Side-chain replacements in a minibinder against a CBS domain-containing protein

The target is a CBS domain-containing protein from Pseudomonadota.

Target sequence: MHRINEIMSRDVVHVAPSDSIRHAAELMARFDVGALPVCRDIRLIGMITDRDIAVRAVSAGKTPDTKVHEVASGPIEWCFDDDQIDDVQTFMADAQLRRMPVVDHDKRLVGMLSIGDLATRTDGPSRDEVANTLESVSQPRRS

Starting binder sequence: EEELLEEFFEEMEEEFEDFKNFSDEFLFNFLEQEFKYYLYDHIPPKAKSASAVRSLYLKFPDEFKEAVKEFLKKNR

Computed backbone of the complex, before any changes:
């Protein structure tokens, strides 16, 4: 195993920027995820999180019909499907990311990478790096 | 460098009309992602990595923020 496309999940759930936050929340609940890629015509253009919905919509009195693009606020952290596993693993640990969208070189969303994918689909040397990543992402976020 | 930043925003003007109605914060993150793609194309092939793009982007963050503000004023 060498490249991200060898371990990534190809069954990718996403939303459009004009979709409602109700729809986004329903997908988060159905698929047990805290974040979804935002796409236009499969092109990755954003990310929305359950924290965005709570902090930027619910706290501000916005309705569930509010559009995704009005609420999404976090930086987009992504990797290429041909990136090296070790490089991405290090980046996820440094950025304290549990999940990361995977794109091709046409900017199309082609997969999702999770900490679980790294932990179960890598060889022995990479397992030591995954253990360090899991320790990092298990800590509370600070800034 | 500042030249990369100026070139990037000149290229973005052609696509931006389709996106200009999104929120400012969504647009900032979209433009940041697009700038990282632009930087990726300017890294030598043997040095390309997620870490290399991140390191290169860190040279621009205050300049990028100001450039986005100017770009949105001009094109919104």
């Amino acid at each position: 195993m060498h490249r991200i496309n060898e371990i990534m999940s190809r069954d990718v759930v996403h939303v459009a920027p004009s979709d409602s936050i109700r729809h986004a929340a329903e997908l988060m609940a159905r698929f047990d995820v805290g974040a979804l890629p935002v796409c236009r015509d499969i092109r990755l253009i954003g990310m929305i999180t359950d924290r965005d919905i709570a902090v930027r919509a619910v706290s501000a009195g916005k309705t569930p019909d509010t559009k995704v693009h009005e609420v999404a606020s976090g930086p987009i952290e992504w990797c290429f499907d041909d990136d090296q596993i070790d490089d991405v693993q290090t980046f996820m640990a440094d950025a304290q990311l549990r999940r990361m969208p995977v794109v091709d070189h046409d900017k199309r969303l082609v997969g999702m990478l999770s900490i679980g994918d790294l932990a179960t689909r890598t060889d022995g040397p990479s397992r030591d790096e995954v253990a360090n990543t899991l320790e990092s992402v298990s800590q509370p976020r600070r800034s | 460098e500042e030249e990369l930043l100026e070139e990037f925003f000149e290229e973005m003007e052609e696509e931006f009309e389709d996106f200009k109605n999104f929120s400012d914060e969504f647009l900032f993150n979209f433009l940041e992602q697009e700038f990282k793609y632009y930087l990726y194309d300017h890294i030598p092939p043997k040095a390309k990595s997620a870490s290399a793009v991140r390191s290169l982007y860190l040279k621009f963050p205050d300049e990028f923020k100001e450039a986005v503000k100017e770009f949105l004023k001009k094109n919104r």

All structures and binding changes described here are computed predictions, not measurements.

The first candidate changes the binder's serine 23 and glutamine 33 to leucine, which the model suggests greatly impairs recognition of the target. In the starting design, which serves as the template until a candidate betters it, loop residue Ser23 hydrogen-bonds with target His69, involving the backbone of each. Gln33, in helix 2, rests on target Ile76 and Trp78. The variant cannot be placed reliably on the target, and either replacement could be responsible.

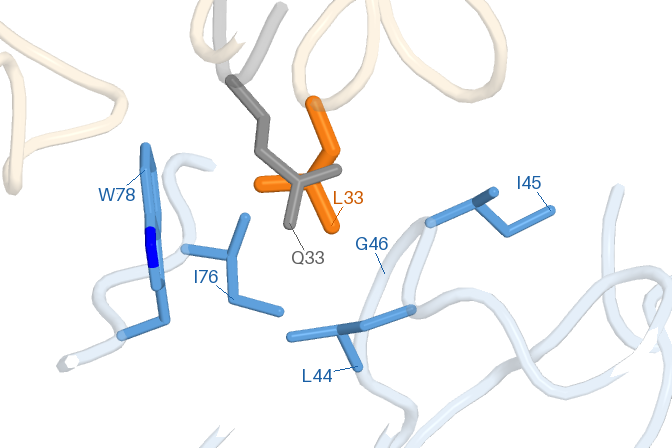
Glutamine 33 to leucine near target Ile45, Ile76 and Trp78, with the old side chain gray, the new one orange and target residues blue. Throughout, dashed lines are the polar contacts of just the one model drawn; the text follows the consensus of the predictions, so the two can differ.

A candidate with glutamate 15 to serine, glutamate 34 to arginine and arginine 54 to tyrosine is predicted to lose affinity. Glu15 in helix 1 and Glu34 in helix 2 both form salt bridges with target Arg43, and Glu34 also pairs with target Lys107. All these bridges disappear, although Arg34 reaches the backbone of target Leu44. In helix 3, Tyr54 gives up arginine's contact with target Phe91. Removing acids from a basic patch plausibly contributes to the loss.

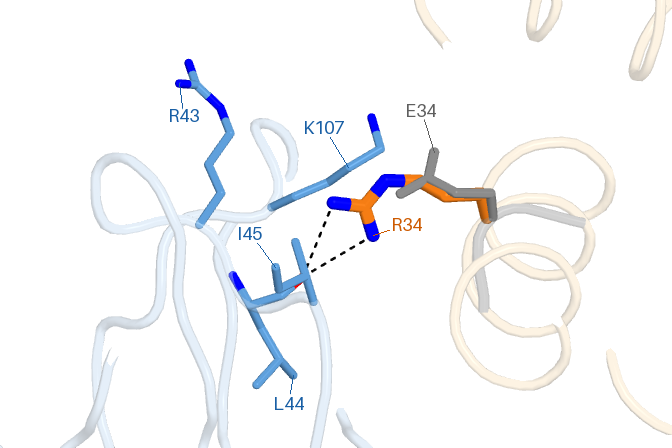
Glutamate 34 to arginine beside target Arg43, Leu44 and Lys107.

For serine 23 to histidine with tyrosine 40 to valine, the computed outcome is a large loss of engagement. No dependable complex emerges. Histidine may crowd the loop's approach to target His69, while valine is probably too short to cover target Phe80 and His105 as Tyr40 does from helix 2.

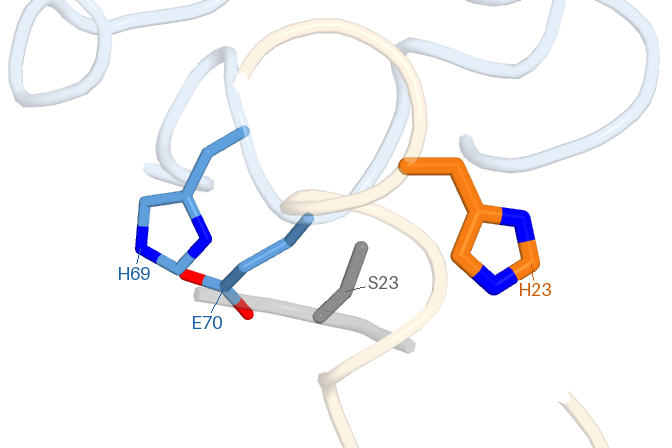
Serine 23 to histidine, laid onto the template's pose beside target His69 and Glu70.

With phenylalanine 19 and glutamate 32 both changed to tyrosine, the binder is expected to bind worse. Tyr32 settles against target Pro75, which glutamate only grazes, but the ring at position 19 in helix 1 moves from target Ile45 to Arg40. The binder also loses the Glu15 salt bridge and the Asn29 hydrogen bond to target Gly74, so the new contact comes with losses elsewhere.

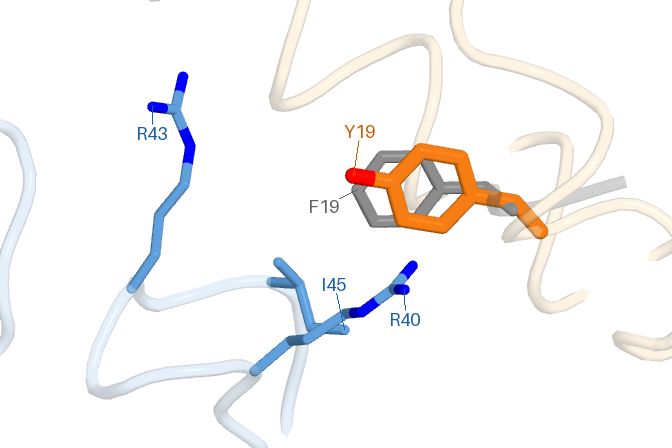
Phenylalanine 19 to tyrosine among target Arg40, Arg43 and Ile45.

Next come serine 23 to phenylalanine, phenylalanine 26 to isoleucine and asparagine 29 to glutamine, and the predicted change in binding is a large decrease. In the template's helix 2, Phe26 nestles among target Val38, Ile45, Gly46, His69 and Ala72, while Asn29 bonds to the backbone of target Ser73 and Gly74. Isoleucine may fill the ring's site poorly, but the variant's placement is too uncertain to tell.

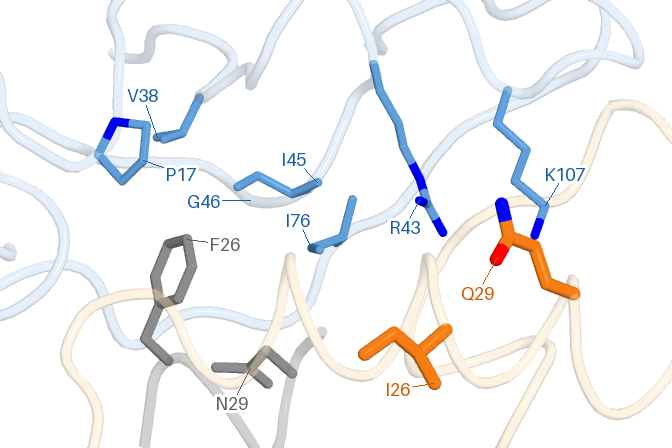
Phenylalanine 26 to isoleucine and asparagine 29 to glutamine, overlaid on the template's pose near target Val38, Ile45 and Ile76.

Changing both glutamate 34 and lysine 36 to aspartate appears highly detrimental to modelled binding. The model finds no convincing arrangement of the two proteins. Aspartate keeps the charge at position 34 but has less reach toward target Arg43 and Lys107. Lys36 only brushes target Ile76, Glu77 and Trp78, yet an acid there might be repelled by that glutamate.

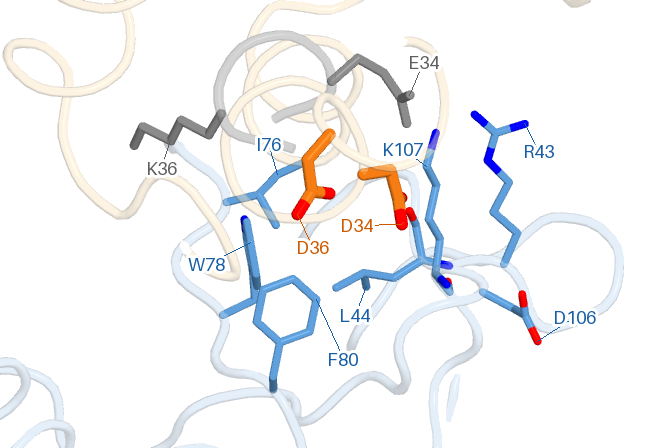
Glutamate 34 and lysine 36 to aspartate, laid onto the template's pose near target Arg43, Trp78 and Lys107.

According to the model, glutamate 25 to lysine with glutamate 34 to isoleucine probably impairs recognition severely. The template's Glu25, in helix 2, pairs with target Arg56. Lysine would bring like charges together there, and Ile34 cannot form salt bridges. Both explanations are inferences, since the bound geometry is unresolved.

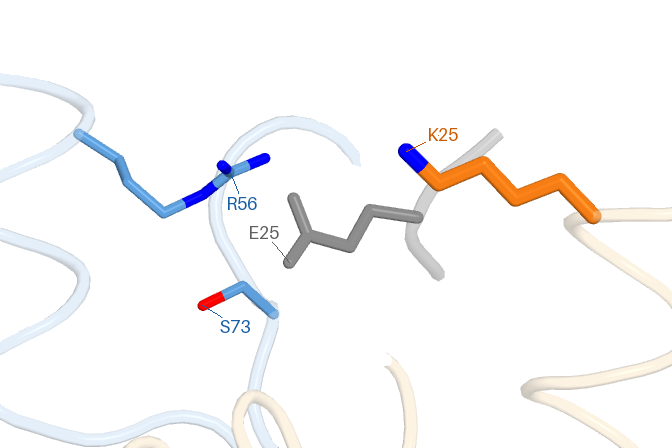
Glutamate 25 to lysine, overlaid on the template's pose beside target Arg56 and Ser73.

The candidate carrying phenylalanine 30 to glycine, glutamate 34 to threonine and arginine 54 to histidine loses much of its predicted affinity. Gly30 scarcely reaches target Ile45, where the phenylalanine ring rests in the template, and glycine may also loosen helix 2. Thr34 finds no lasting partner. His54 stays against target Phe91 and the binder's Asp18 gains a salt bridge to target Arg40, but these evidently do not compensate.

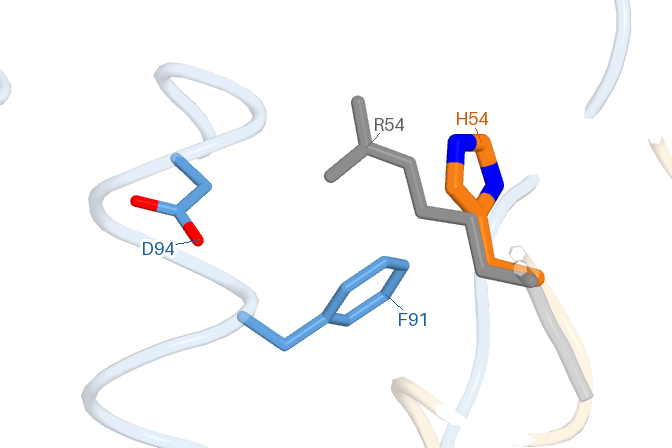
Arginine 54 to histidine near target Phe91 and Asp94.

The modelled outcome of phenylalanine 19 to arginine, phenylalanine 26 to glycine and glutamate 34 to tyrosine is a large loss of engagement. The binder has no well-defined position on the target. Together the replacements strip two rings from target Ile45 and make the binder more positive near target Arg40 and Arg43, both plausible penalties.

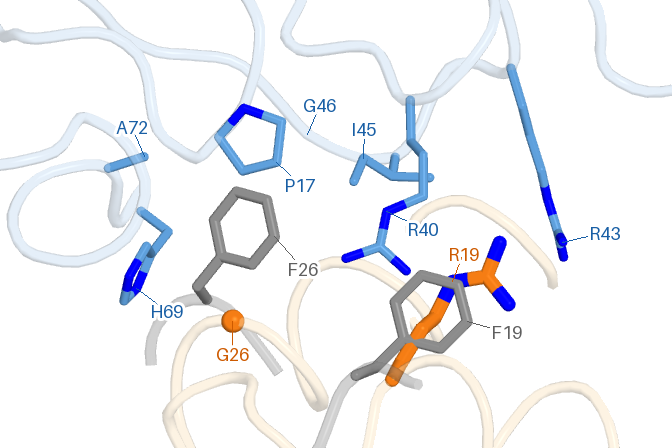
Phenylalanine 26 to glycine and phenylalanine 19 to arginine, laid onto the template's pose near target Arg40, Ile45 and His69.

With phenylalanine 22 to tyrosine, serine 23 to alanine and tyrosine 40 to alanine, the binder is expected to bind far worse. Its placement is again unreliable. The template's loop residue Phe22 lies against target Pro17, Arg40 and His69, and tyrosine preserves its ring. The alanines remove the serine hydroxyl and the ring that covers target Phe80 and His105, either of which could matter.

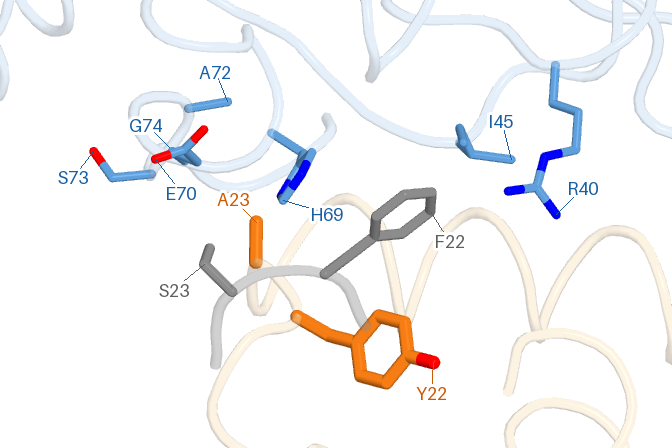
Phenylalanine 22 to tyrosine and serine 23 to alanine, overlaid on the template's pose near target Arg40, His69 and Glu70.

For glutamate 34 to alanine with tyrosine 37 to histidine, computed binding shows a large decrease. In the template, Tyr37 spreads across target Trp78, Phe80 and Lys107, one helical turn from Glu34. A smaller ring and a missing acid could weaken neighbouring contacts, though there is no trustworthy complex to confirm this.

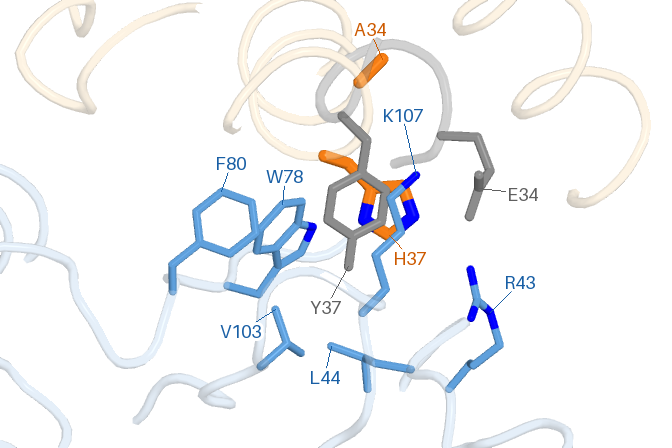
Tyrosine 37 to histidine and glutamate 34 to alanine near target Arg43, Trp78, Phe80 and Lys107.

Glutamate 25 to aspartate with phenylalanine 26 to tyrosine appears strongly detrimental to predicted binding. Asp25 still pairs with target Arg56. Tyr26 retains target His69 and Ala72 but loses Val38, Ile45 and Gly46, suggesting that this largely nonpolar site accommodates a hydroxyl poorly. Helix 1 contacts shift too: Phe19 leaves target Ile45, and Glu15 switches from target Arg43 to Arg40. Even conservative replacements can rearrange an interface.

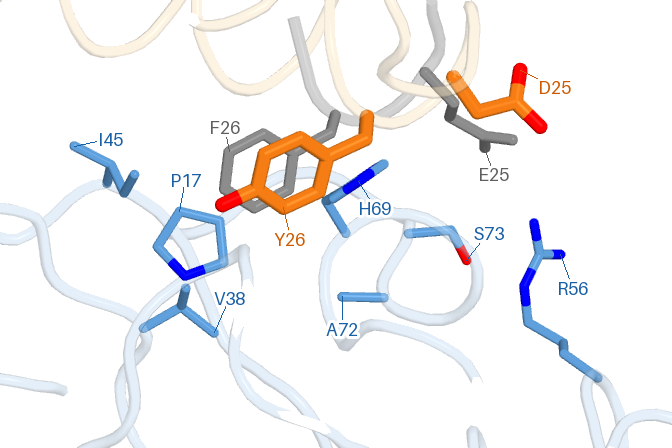
Phenylalanine 26 to tyrosine and glutamate 25 to aspartate among target Val38, Ile45, Arg56 and His69.

Per the model, lysine 36 to glutamine with serine 51 to isoleucine probably enhances recognition. Gln36 lies against target Trp78, which lysine only skims. In helix 3, Ser51 has no stable partner, whereas Ile51 meets target Phe91, a natural match for a hydrophobic side chain. The binder's Ala50 also gains target Phe80, and its Phe26 gains target Pro17. Broader packing likely explains the improvement, though neither replacement can be credited alone. This candidate becomes the template.

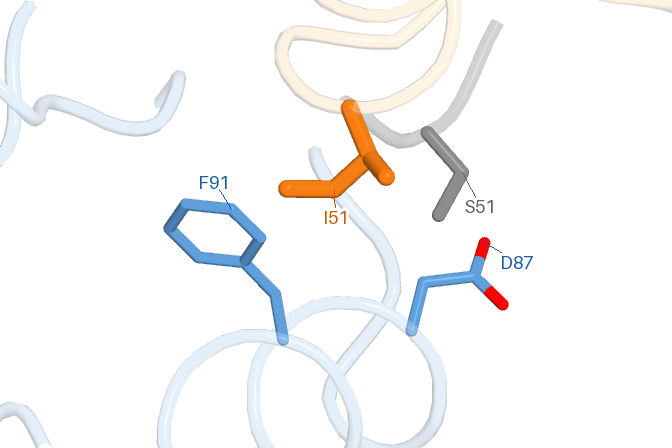
Serine 51 to isoleucine beside target Asp87 and Phe91.

The candidate with leucine 5 to isoleucine and tyrosine 38 to phenylalanine keeps about the same predicted affinity as the new template. Neither position, in helices 1 and 2 respectively, touches the target consistently before or after. The binder's Ala50 picks up target Trp78 without evident benefit, and the replacements are not retained.

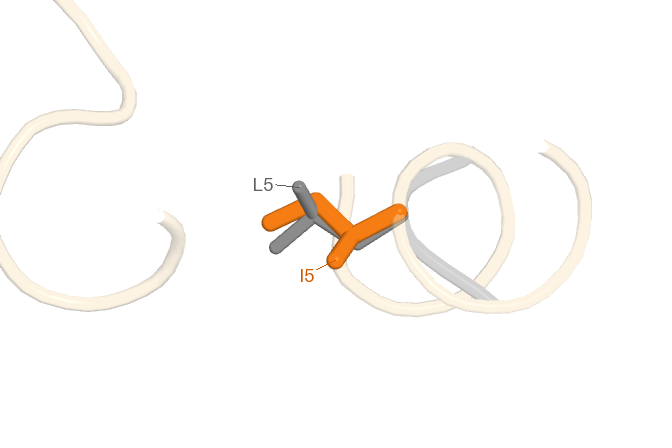
Leucine 5 to isoleucine, with no target residue close enough to draw.

For phenylalanine 22 to tyrosine, asparagine 29 to tyrosine and glutamine 33 to leucine, the computed outcome is improved engagement. Tyr22 keeps the contacts with target Pro17 and His69. Tyr29 trades a hydrogen bond to the backbone of target Gly74 for packing along the target loop from Ser73 to Ile76. Leu33 holds target Ile76 and Trp78 and adds Leu44 and Ile45, nonpolar surroundings that plausibly suit it better than an amide. The binder's Asp18 also gains a salt bridge to target Arg40.

All three replacements enter the template. Leu33 and Tyr22 each appear earlier in a much poorer candidate that also replaces Ser23, which casts suspicion on their companion replacements, although the template differs too.

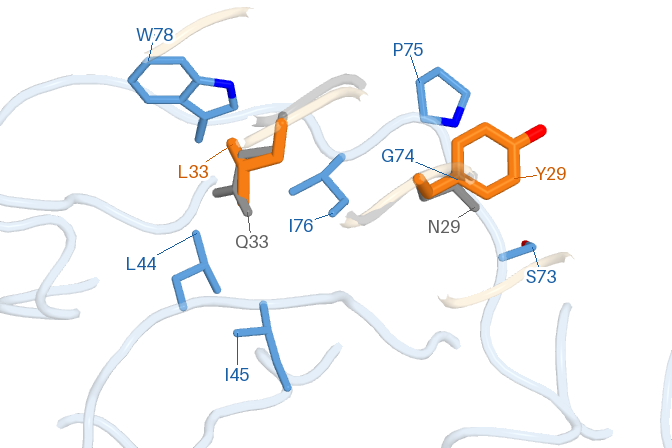
Asparagine 29 to tyrosine and glutamine 33 to leucine near target Leu44, Ile45, Pro75, Ile76 and Trp78.

With serine 23 to tyrosine, serine 49 to isoleucine and alanine 50 to arginine, the binder is predicted to bind far worse. No clear binding mode survives. The template's loop residue Ser49 only grazes the target, but Ala50 in helix 3 fits against target Trp78, Cys79 and Phe80 while its backbone bonds to target Asp83. Arginine may be too bulky there, although losing Ser23 could equally explain the result.

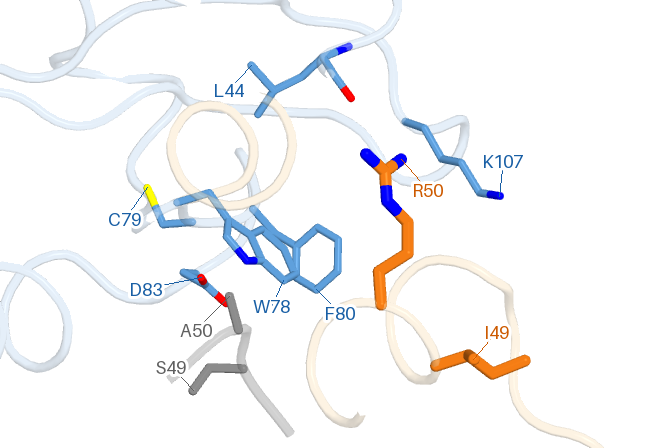
Alanine 50 to arginine and serine 49 to isoleucine, laid onto the template's pose near target Trp78, Phe80 and Asp83.

For tyrosine 29 to tryptophan, glutamate 34 to aspartate and alanine 50 to histidine, the modelled change in binding is a decrease. Trp29 loses target Ile76. Asp34 keeps both salt bridges, so the shorter acid can reach, but it no longer lies along target Lys107. His50 exchanges target Phe80 for Phe91 and still bonds to target Asp83. Several small losses of fit may add up, and the template stands.

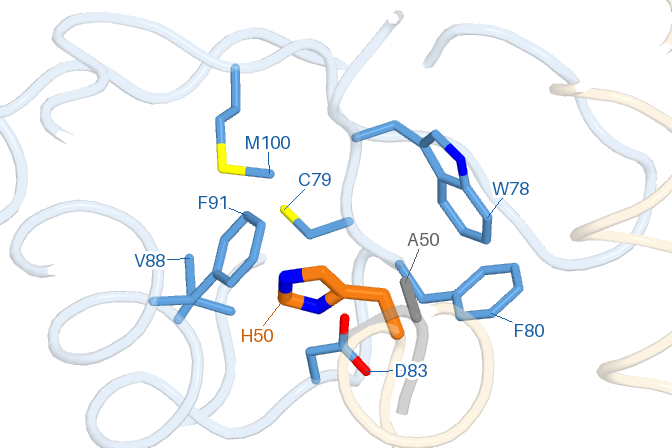
Alanine 50 to histidine among target Trp78, Phe80, Asp83 and Phe91.

The best design by prediction therefore carries phenylalanine 22 to tyrosine, asparagine 29 to tyrosine, glutamine 33 to leucine, lysine 36 to glutamine and serine 51 to isoleucine.

Final binder sequence: EEELLEEFFEEMEEEFEDFKNYSDEFLFYFLELEFQYYLYDHIPPKAKSAIAVRSLYLKFPDEFKEAVKEFLKKNR

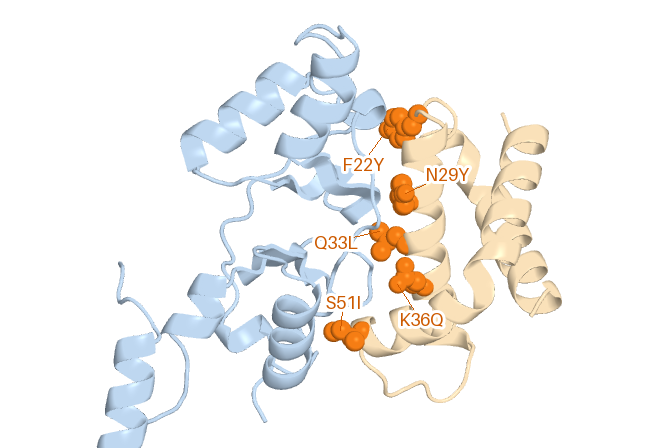
The final complex, with the target pale blue, the binder pale orange and side chains that differ from the start as orange spheres.

Against this target, the predictions favor a hydrophobic face on helix 2. Phe26 fills the site around target Val38, Ile45 and Ala72, Phe30 and Leu33 cover target Ile45, and Tyr29 follows the loop around target Pro75. Gln36, Tyr37 and Tyr40 extend this face over target Trp78, Phe80 and His105. Helix 3 appears best served by a small residue at position 50 and a hydrophobic one at 51, facing target Val88 and Phe91. Beside target His69, the favored loop has an aromatic residue at 22 and serine at 23. Acids at binder positions 15, 18, 25 and 34 complement the target's Arg40, Arg43, Arg56 and Lys107.

The predictions disfavor removing or reversing the charges at binder positions 15, 25 and 34, shrinking the interface rings, adding a hydroxyl to Phe19 or Phe26, enlarging Ala50 and replacing Ser23. Because every candidate combines replacements, each of these single-position preferences remains an inference.